# Mutating a minibinder against malonyl-CoA decarboxylase

The surface this binder covers on malonyl-CoA decarboxylase from Pseudomonadota combines a largely hydrophobic helix, neighboring loops and several lysines and arginines. All binding outcomes here are predictions drawn from modeled target–binder complexes, so neither structures nor outcomes are measured.

Target sequence: MLWFGKRTASSAVATVPAEVVPVDLPVPLDTEIFQRHFNALLAGMEQDGGADSFLAALEAKRQAVAEARERALEVPPGLDAIEPVLALVFTARRKLYPALTALGDEQLAALMSRLWFDTSSLPDRLQQFIDAMPGAENGTRASVKVAAKLRRAAWDFAAEMLHYGEPERYPLMSRWVWDQGTQSGALREFVRGGDAMREVPFSNDPAVFEGARRWLAGQLAAQGIYRDEALWINLVLGQAYLAYFRSMTEGSLGADFGRGVPPNEQLKRLLGIDAAPGARPDRVKKPQAEKPATQSKAH

Starting binder sequence: VRDYLRRIRRRLDRNAGNAAAVDSLLFLLEFLDDNIDQLFLVMDPDDDDDVDDDEVEEVTEEILEIARVLRRIQRRRRRRRRRRR

This is the structural model for those sequences.
């Protein structure tokens, strides 16, 4: 272990505990519901390369974000540096590029450096990021909604850049995990009787996400999972979010929304791992899509 | 998504006088409005990044229009109940 100065200061990444202390959640999360989602997740992954394949794709995403963050310590990150990691954030990749382009490289680099490296509180860094997005153009109801959706996408991008840049330090705080304003997200699936509750009493405070992450880690430990916990948590959250969608569309509307897309592909899209590792990101630029590995011919 | 709006419109036409049905339809429209981008991208059978932003905007405007109608129906029912005390 014992070379104390082995890393140069310019490349050192501090190993720190979680950024925020978890809170006890105001309502309990249900172990039996977790078990149903976890079992469905395992079964689905088994049909599509197994858990190791999904974890490898998430690790590639984590590594891409971590490398972008590390390069940002050396060179202010302009659009060329950020675009590849924006492409990995499903909920942001189609909306956010014009706004980031409009900022220009200098302002974007400052914004990313504040997000990743500033010492201000986590809520302040997230709020500052979304406040850099354009406001409503003319104050009409439609333009206010467009601006709100852009800010929600920006929040998810910022949350993912923090989380995948330093997974032990920051929980996944995306609005698709939980959004108090819309009362929607993956966390709702774990609340017993949540279908009957109009409002679940979870706030958007990062401490809530950390509390949920600790609960999920405990559930995974009970299944014998102690490695890659952050990535496993993201898989479970993604699975739960898609179950929430299916309940609202197929269960409530009786409609076959998304039947043409296999559930495992939906999960890969949501988590931003729907491209092969090292493939160019889609939808941020007009990239050439590579065929999935499953199209390789067996002789 | 357009099929979902079509189903909601048909239910509205059939059930406009049913307060519980109107409330349920409004809840489903709010869900669609809040999640429209994810719904287009995650569950659309199109290639993963081919969703047309103009189509998303058109569907969003249609959601808002239907929601306006439903909210107007709700408000008229509540005003009638208060007057008839």
């Amino acid at each position: 272990m014992l070379w104390f100065g082995k890393r140069t200061a310019s490349s050192a990444v501090a190993t720190v505990p979680a950024e925020v202390v978890p809170v006890d959640l105001p309502v309990p999360l249900d172990t039996e519901i977790f078990q149903r989602h976890f079992n469905a997740l395992l079964a689905g992954m088994e049909q599509d390369g197994g858990a190791d394949s999904f974890l490898a794709a998430l690790e590639a995403k984590r590594q891409a974000v971590a490398e972008a963050r590390e390069r940002a310590l050396e060179v202010p990150p302009g659009l060329d540096a950020i675009e590849p990691v924006l492409a990995l954030v499903f909920t942001a990749r189609r909306k956010l590029y014009p706004a980031l382009t409009a900022l220009g490289d200098e302002q974007l680099a400052a914004l990313m450096s504040r997000l990743w490296f500033d010492t201000s509180s986590l809520p302040d860094r997230l709020q500052q990021f979304i406040d850099a997005m354009p406001g409503a153009e003319n104050g009409t109801r439609a333009s206010v909604k467009v601006a709100a959706k852009l800010r929600r996408a920006a929040w998810d991008f910022a949350a993912e850049m923090l989380h995948y840049g330093e997974p032990e330090r920051y929980p996944l705080m995306s609005r698709w995990v939980w959004d108090q304003g819309t009362q929607s997200g993956a966390l709702r699936e774990f609340v017993r009787g949540g279908d009957a509750m109009r409002e679940v009493p979870f706030s958007n405070d990062p401490a809530v996400f950390e509390g949920a992450r600790r609960w999920l880690a405990g559930q995974l430990a009970a299944q014998g999972i102690y490695r890659d916990e952050a990535l496993w948590i993201n898989l479970v959250l993604g699975q739960a979010y898609l179950a929430y969608f299916r309940s609202m569309t197929e269960g409530s509307l009786g409609a076959d929304f998304g039947r043409g897309v296999p559930p495992n592909e939906q999960l890969k899209r949501l988590l931003g791992i729907d491209a092969a590792p090292g493939a160019r990101p889609d939808r941020v630029k007009k990239p050439q899509a590579e065929k999935p590995a499953t199209q390789s011919k067996a002789h | 998504v357009r099929d979902y709006l079509r189903r909601i419109r048909r239910r509205l036409d059939r059930n406009a006088g049913n307060a519980a049905a109107v409330d349920s339809l409004l809840f489903l429209l709010e869900f669609l409005d809040d999640n429209i981008d994810q719904l287009f991208l995650v569950m659309d059978p199109d290639d993963d990044d081919d969703v047309d932003d103009d189509e998303v905007e058109e569907v969003t405007e249609e959601i808002l229009e239907i929601a306006r109608v439903l909210r107007r129906i709700q408000r008229r029912r509540r005003r009638r109940r208060r007057r008839r005390r």

The helical binder has 85 residues; every residue numbered higher belongs to the target.

## Round 1: Asp44Val

What happens when a binder loop trades aspartate for valine? Computed binding stays about the same, and the starting design is kept. Both residues hydrogen-bond to the target's Arg269 through their backbone, which may explain the tolerance. Elsewhere, binder Asp33 loses its salt bridge to Lys149.

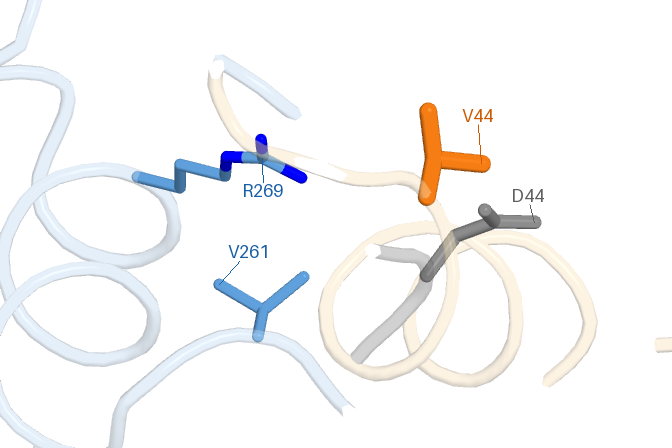
Asp44Val is shown with the old side chain gray, the new one orange, and target residues Val261 and Arg269 blue. Dashes in these pictures mark polar contacts in a single prediction; the text goes by what most predictions agree on, which may be fewer bonds.

## Round 2: Arg68Lys

Does swapping positive residues in helix 4 matter? Predicted affinity is essentially unchanged, so Arg68 stays. It sits near the like-charged Arg141 of the target, whereas lysine makes no lasting contact. Any repulsion relieved appears unimportant.

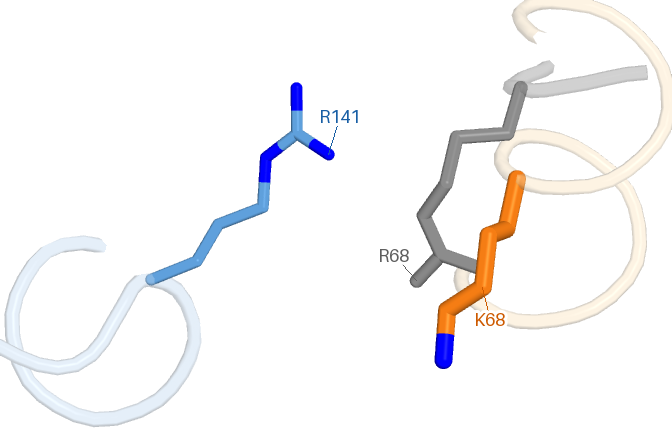
Arg68Lys is shown with target Arg141.

## Round 3: Ile36Val and Asp50Glu

How does the binder respond to a smaller side chain in helix 3 and a longer loop acid? The pair is predicted to be tolerated, without gain, and is set aside. Position 36 only grazes target Lys149 either way, while position 50 gives up a marginal contact with Arg94. Binder Asp44 also loses its backbone bond to Arg269.

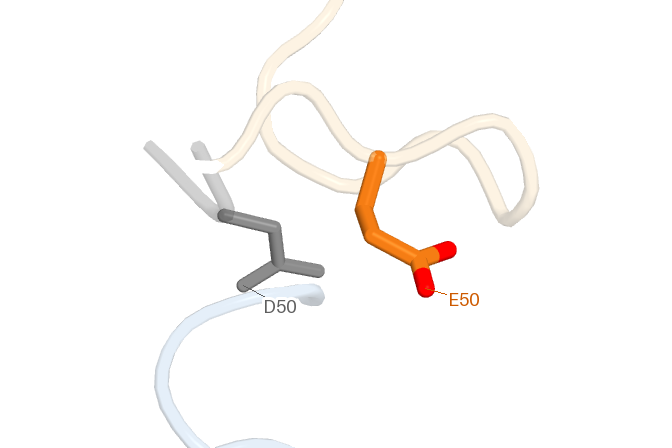
Asp50Glu is shown with the old binder overlaid on the new pose.

## Round 4: Phe31Met

What follows when methionine replaces an aromatic residue in helix 2? The mutation is expected to reduce affinity and is dropped. Phe31 rests against the target's Tyr244, Phe245 and Met248. The mutant cannot be placed reliably, but a flexible chain plausibly fills this patch less well than a flat ring.

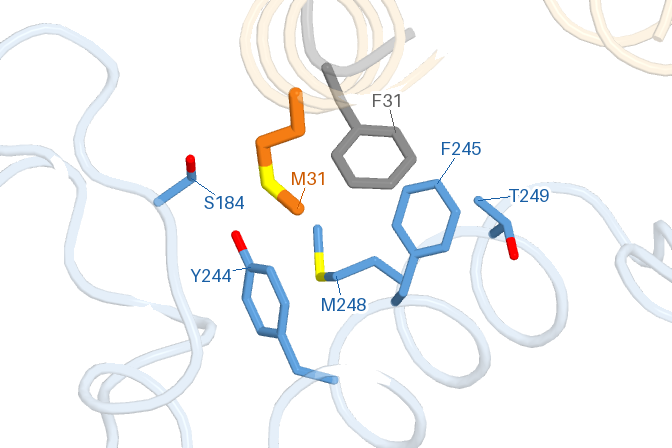
Phe31Met is shown with target residues including Tyr244, Phe245 and Met248.

## Round 5: Glu30Lys and Met43Tyr

What comes of reversing a charge in helix 2 while adding tyrosine to helix 3? This variant is predicted to bind more tightly and becomes the best design so far. Met43 lies against target Phe257. Tyrosine keeps that contact, reaches Phe245, and both touches and hydrogen-bonds to Thr249 and Glu250.

A ring tipped with a hydroxyl seems suited to this partly polar site. Position 30 has no persistent contact before or after, but the paired change leaves each mutation's share unknown.

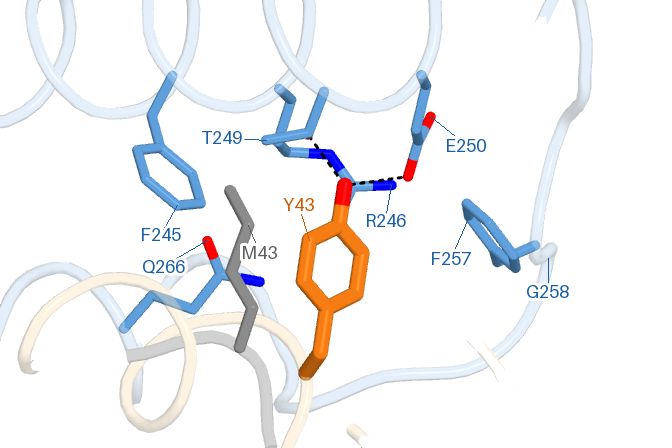
Met43Tyr is shown with target residues including Phe245, Thr249, Glu250 and Phe257.

## Round 6: Phe40Ile

How does isoleucine fare in place of this helix 3 phenylalanine? Computed binding goes down sharply, so Phe40 stays. The ring only brushes target Arg269, and the mutant has no dependable pose, so contacts do not explain the loss. Perhaps the ring supports the binder's own fold.

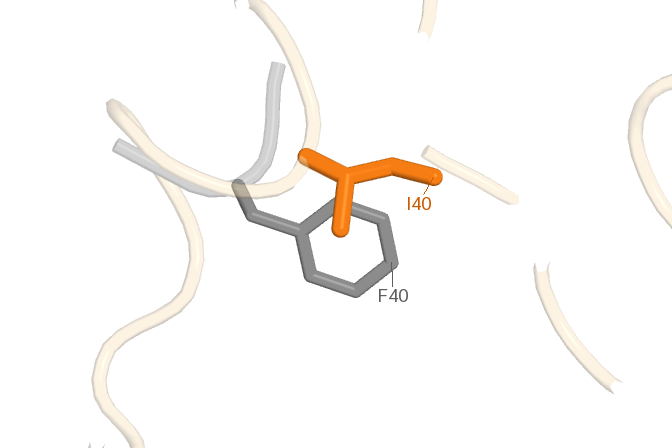
Phe40Ile is shown in close-up.

## Round 7: Phe40Tyr and Asp44Glu

What if position 40 takes tyrosine while the nearby loop acid lengthens? Expected affinity holds level, and neither mutation is kept. Both original residues have only glancing contacts in the best design so far. Tyr40 meets the target's Phe90 and Arg94 and makes a backbone hydrogen bond to Arg269, while Glu44 touches Val261 and forms a salt bridge with Arg269.

The pose shifts, however, and losses such as binder Asn35's bond to Tyr241 and Leu39's contact with Phe245 may offset the gains.

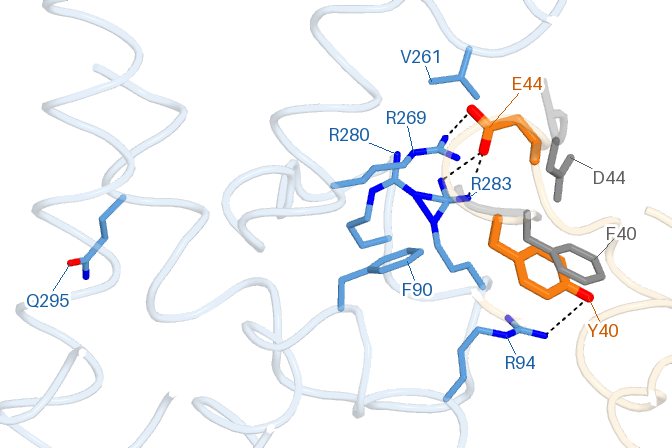
Phe40Tyr and Asp44Glu are shown with target residues including Phe90, Arg94, Val261 and Arg269.

## Round 8: Asp37Pro

What does proline do near the start of helix 3? It is predicted to strengthen binding and is carried forward. Position 37 keeps its contact with target Phe90 but loses a salt bridge to Lys95, while binder Asp49 gains one to Arg283. Proline often fits a helix's first turn, so it may steady the backbone while offering Phe90 a nonpolar neighbor.

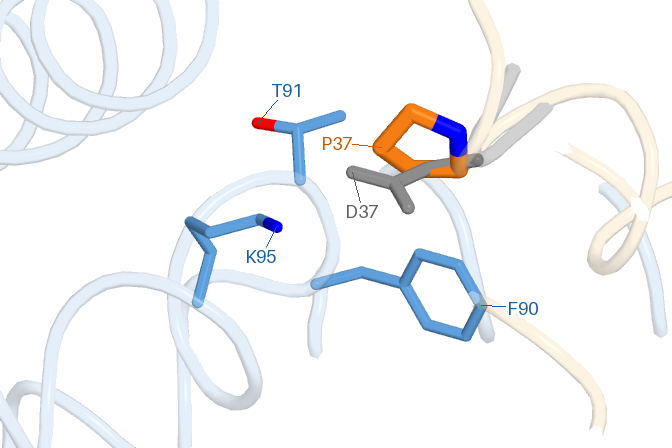
Asp37Pro is shown with target Phe90, Thr91 and Lys95.

## Round 9: Val56Ile and Thr60Asn

What is the effect of a larger hydrophobic residue and a new amide in helix 4? The variant is predicted to bind more weakly and is discarded. Val56 skims target Arg94, and isoleucine skims Lys95 too. Asn60 turns a faint contact with Lys149 into a hydrogen bond, while binder Asp3 loses contact with Phe257. These contacts offer no clear cause, but an added hydrogen bond evidently guarantees nothing.

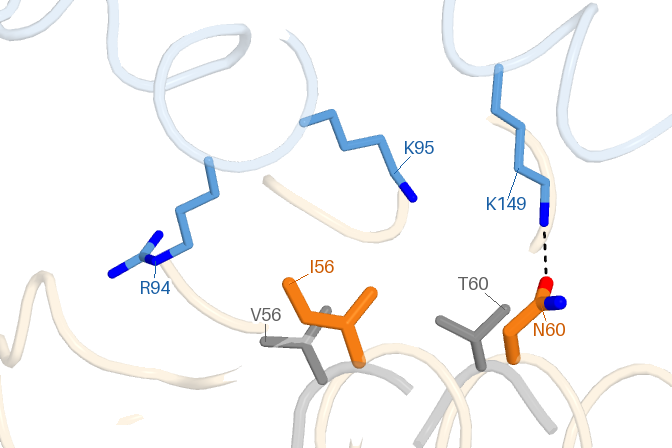
Val56Ile and Thr60Asn are shown with target Arg94, Lys95 and Lys149.

## Round 10: Arg11His

How does histidine compare with arginine in helix 1? It is expected to enhance affinity and joins the best design so far. Both residues lie against target Leu253, but only arginine hydrogen-bonds to its backbone, so the contacts alone do not explain the gain. A shorter, mostly neutral side chain may suit this hydrophobic spot better.

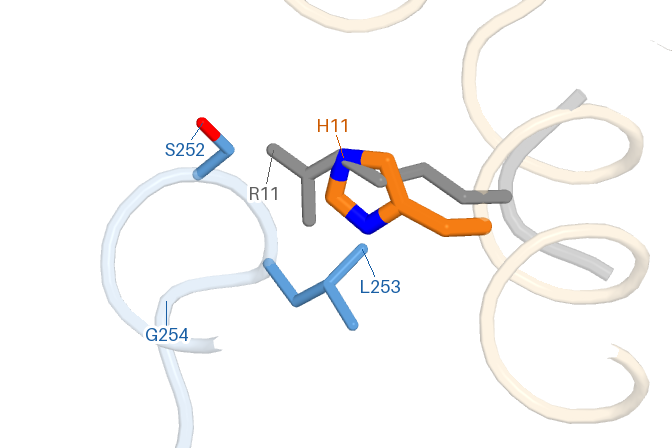
Arg11His is shown with target Ser252, Leu253 and Gly254.

## Round 11: Gln38Ile

What happens when this polar helix 3 residue turns nonpolar? Computed binding hardly moves, and Gln38 remains. Glutamine contacts the target's Thr91, Tyr241 and Phe245, hydrogen-bonding to Tyr241. Isoleucine lacks that bond but nestles against Phe90, Tyr241 and Phe245, suggesting that hydrophobic packing can compensate.

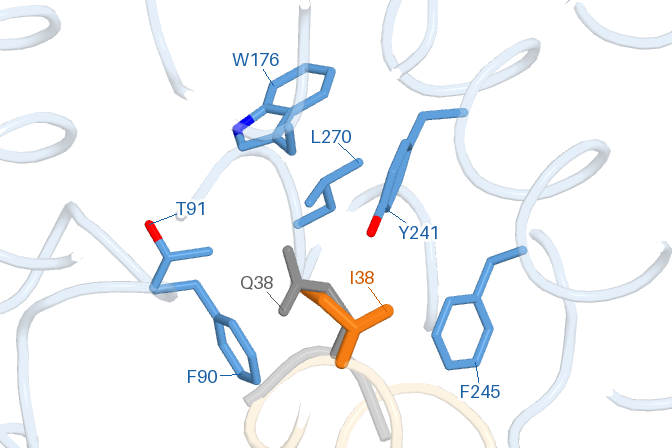
Gln38Ile is shown with target residues including Phe90, Thr91, Tyr241 and Phe245.

## Round 12: Leu39Gln and Asp44Glu

How does a glutamine in helix 3 combine with the longer loop acid? The pair is predicted to be severely damaging and is rejected. Beforehand, Leu39 sits against target Phe245 and Asp44 makes a backbone bond to Arg269; afterward, the binder's placement is uncertain. Putting a polar amide against Phe245 is the likelier cause, since Asp44Glu appears tolerated in round 7, though neither mutation is tested alone.

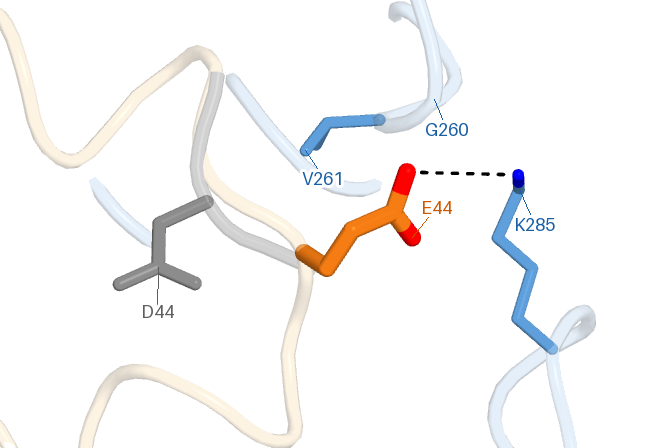
Asp44Glu is shown with target Gly260, Val261 and Lys285.

## Round 13: Asp53Glu

Does lengthening a helix 4 acid by one carbon matter? It is predicted to weaken binding, so Asp53 is retained. Aspartate forms a salt bridge with target Arg94, whereas glutamate merely grazes Arg94 and Lys95. Other binder acids gain bridges to Lys95 and Lys145, but Leu41, Asp46 and Asp48 lose contacts. The placement of the charge seems to matter.

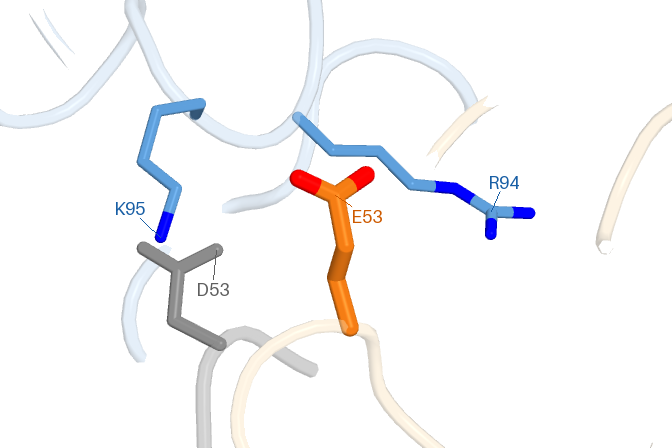
Asp53Glu is shown with target Arg94 and Lys95, with the old binder overlaid on the new pose.

## Round 14: Gln38Thr and Tyr43Gln

What results from putting smaller polar residues at these helix 3 positions? Computed binding goes down, and both mutations are left behind. Thr38 preserves glutamine's bond to target Tyr241 and contact with Phe245, but not with Thr91. Gln43 still touches Phe257 but lacks tyrosine's hydrogen bonds and packing with Thr249 and Glu250. Binder Phe40 and Leu41 also lose backbone bonds to Arg269. Either mutation could contribute.

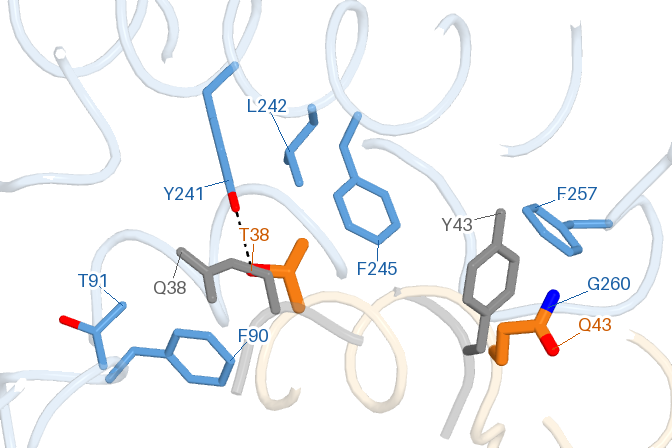
Gln38Thr and Tyr43Gln are shown with target residues including Thr91, Tyr241, Phe245 and Phe257.

## The resulting design

The overall best design comes from round 10 and carries Arg11His, Glu30Lys, Asp37Pro and Met43Tyr. It is predicted to bind far more tightly than the starting binder, with a confidently modeled interface.

Final binder sequence: VRDYLRRIRRHLDRNAGNAAAVDSLLFLLKFLDDNIPQLFLVYDPDDDDDVDDDEVEEVTEEILEIARVLRRIQRRRRRRRRRRR

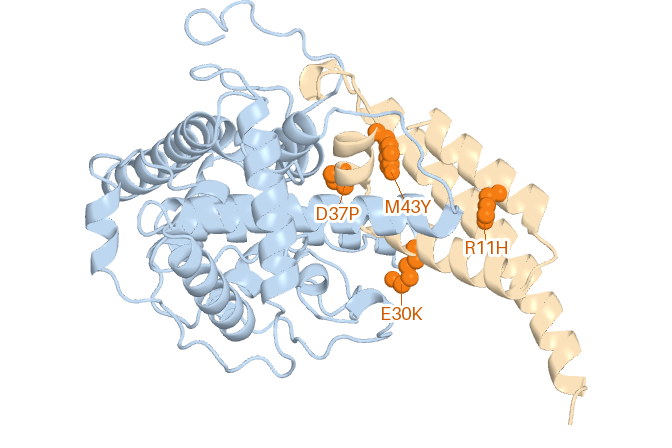
The final complex is shown with the target pale blue, the binder pale orange, and side chains that differ from the start as orange spheres.

## What this target wants from a binder

The predictions favor hydrophobic coverage of the target's Phe245 by binder Phe31, Leu39 and Val42, with Tyr4, Ile8 and His11 against Leu253. Beside this core, the favored design has Tyr43, which combines aromatic packing with hydrogen bonds to Thr249 and Glu250. Proline is preferred to aspartate at binder position 37, position 38 accepts glutamine or isoleucine, and position 40 appears to need a ring.

Around the edge, binder acids meet target bases: Asp33 with Lys149, Asp48 with Arg93 and Arg94, and the short Asp53 with Arg94. The binder's backbone engages Arg269, which may be why position 44 is permissive.

The predictions argue against removing the rings at 31 and 40 or lengthening Asp53. They also disfavor the paired changes that make 39 polar, shrink 38 and 43, or alter 56 and 60.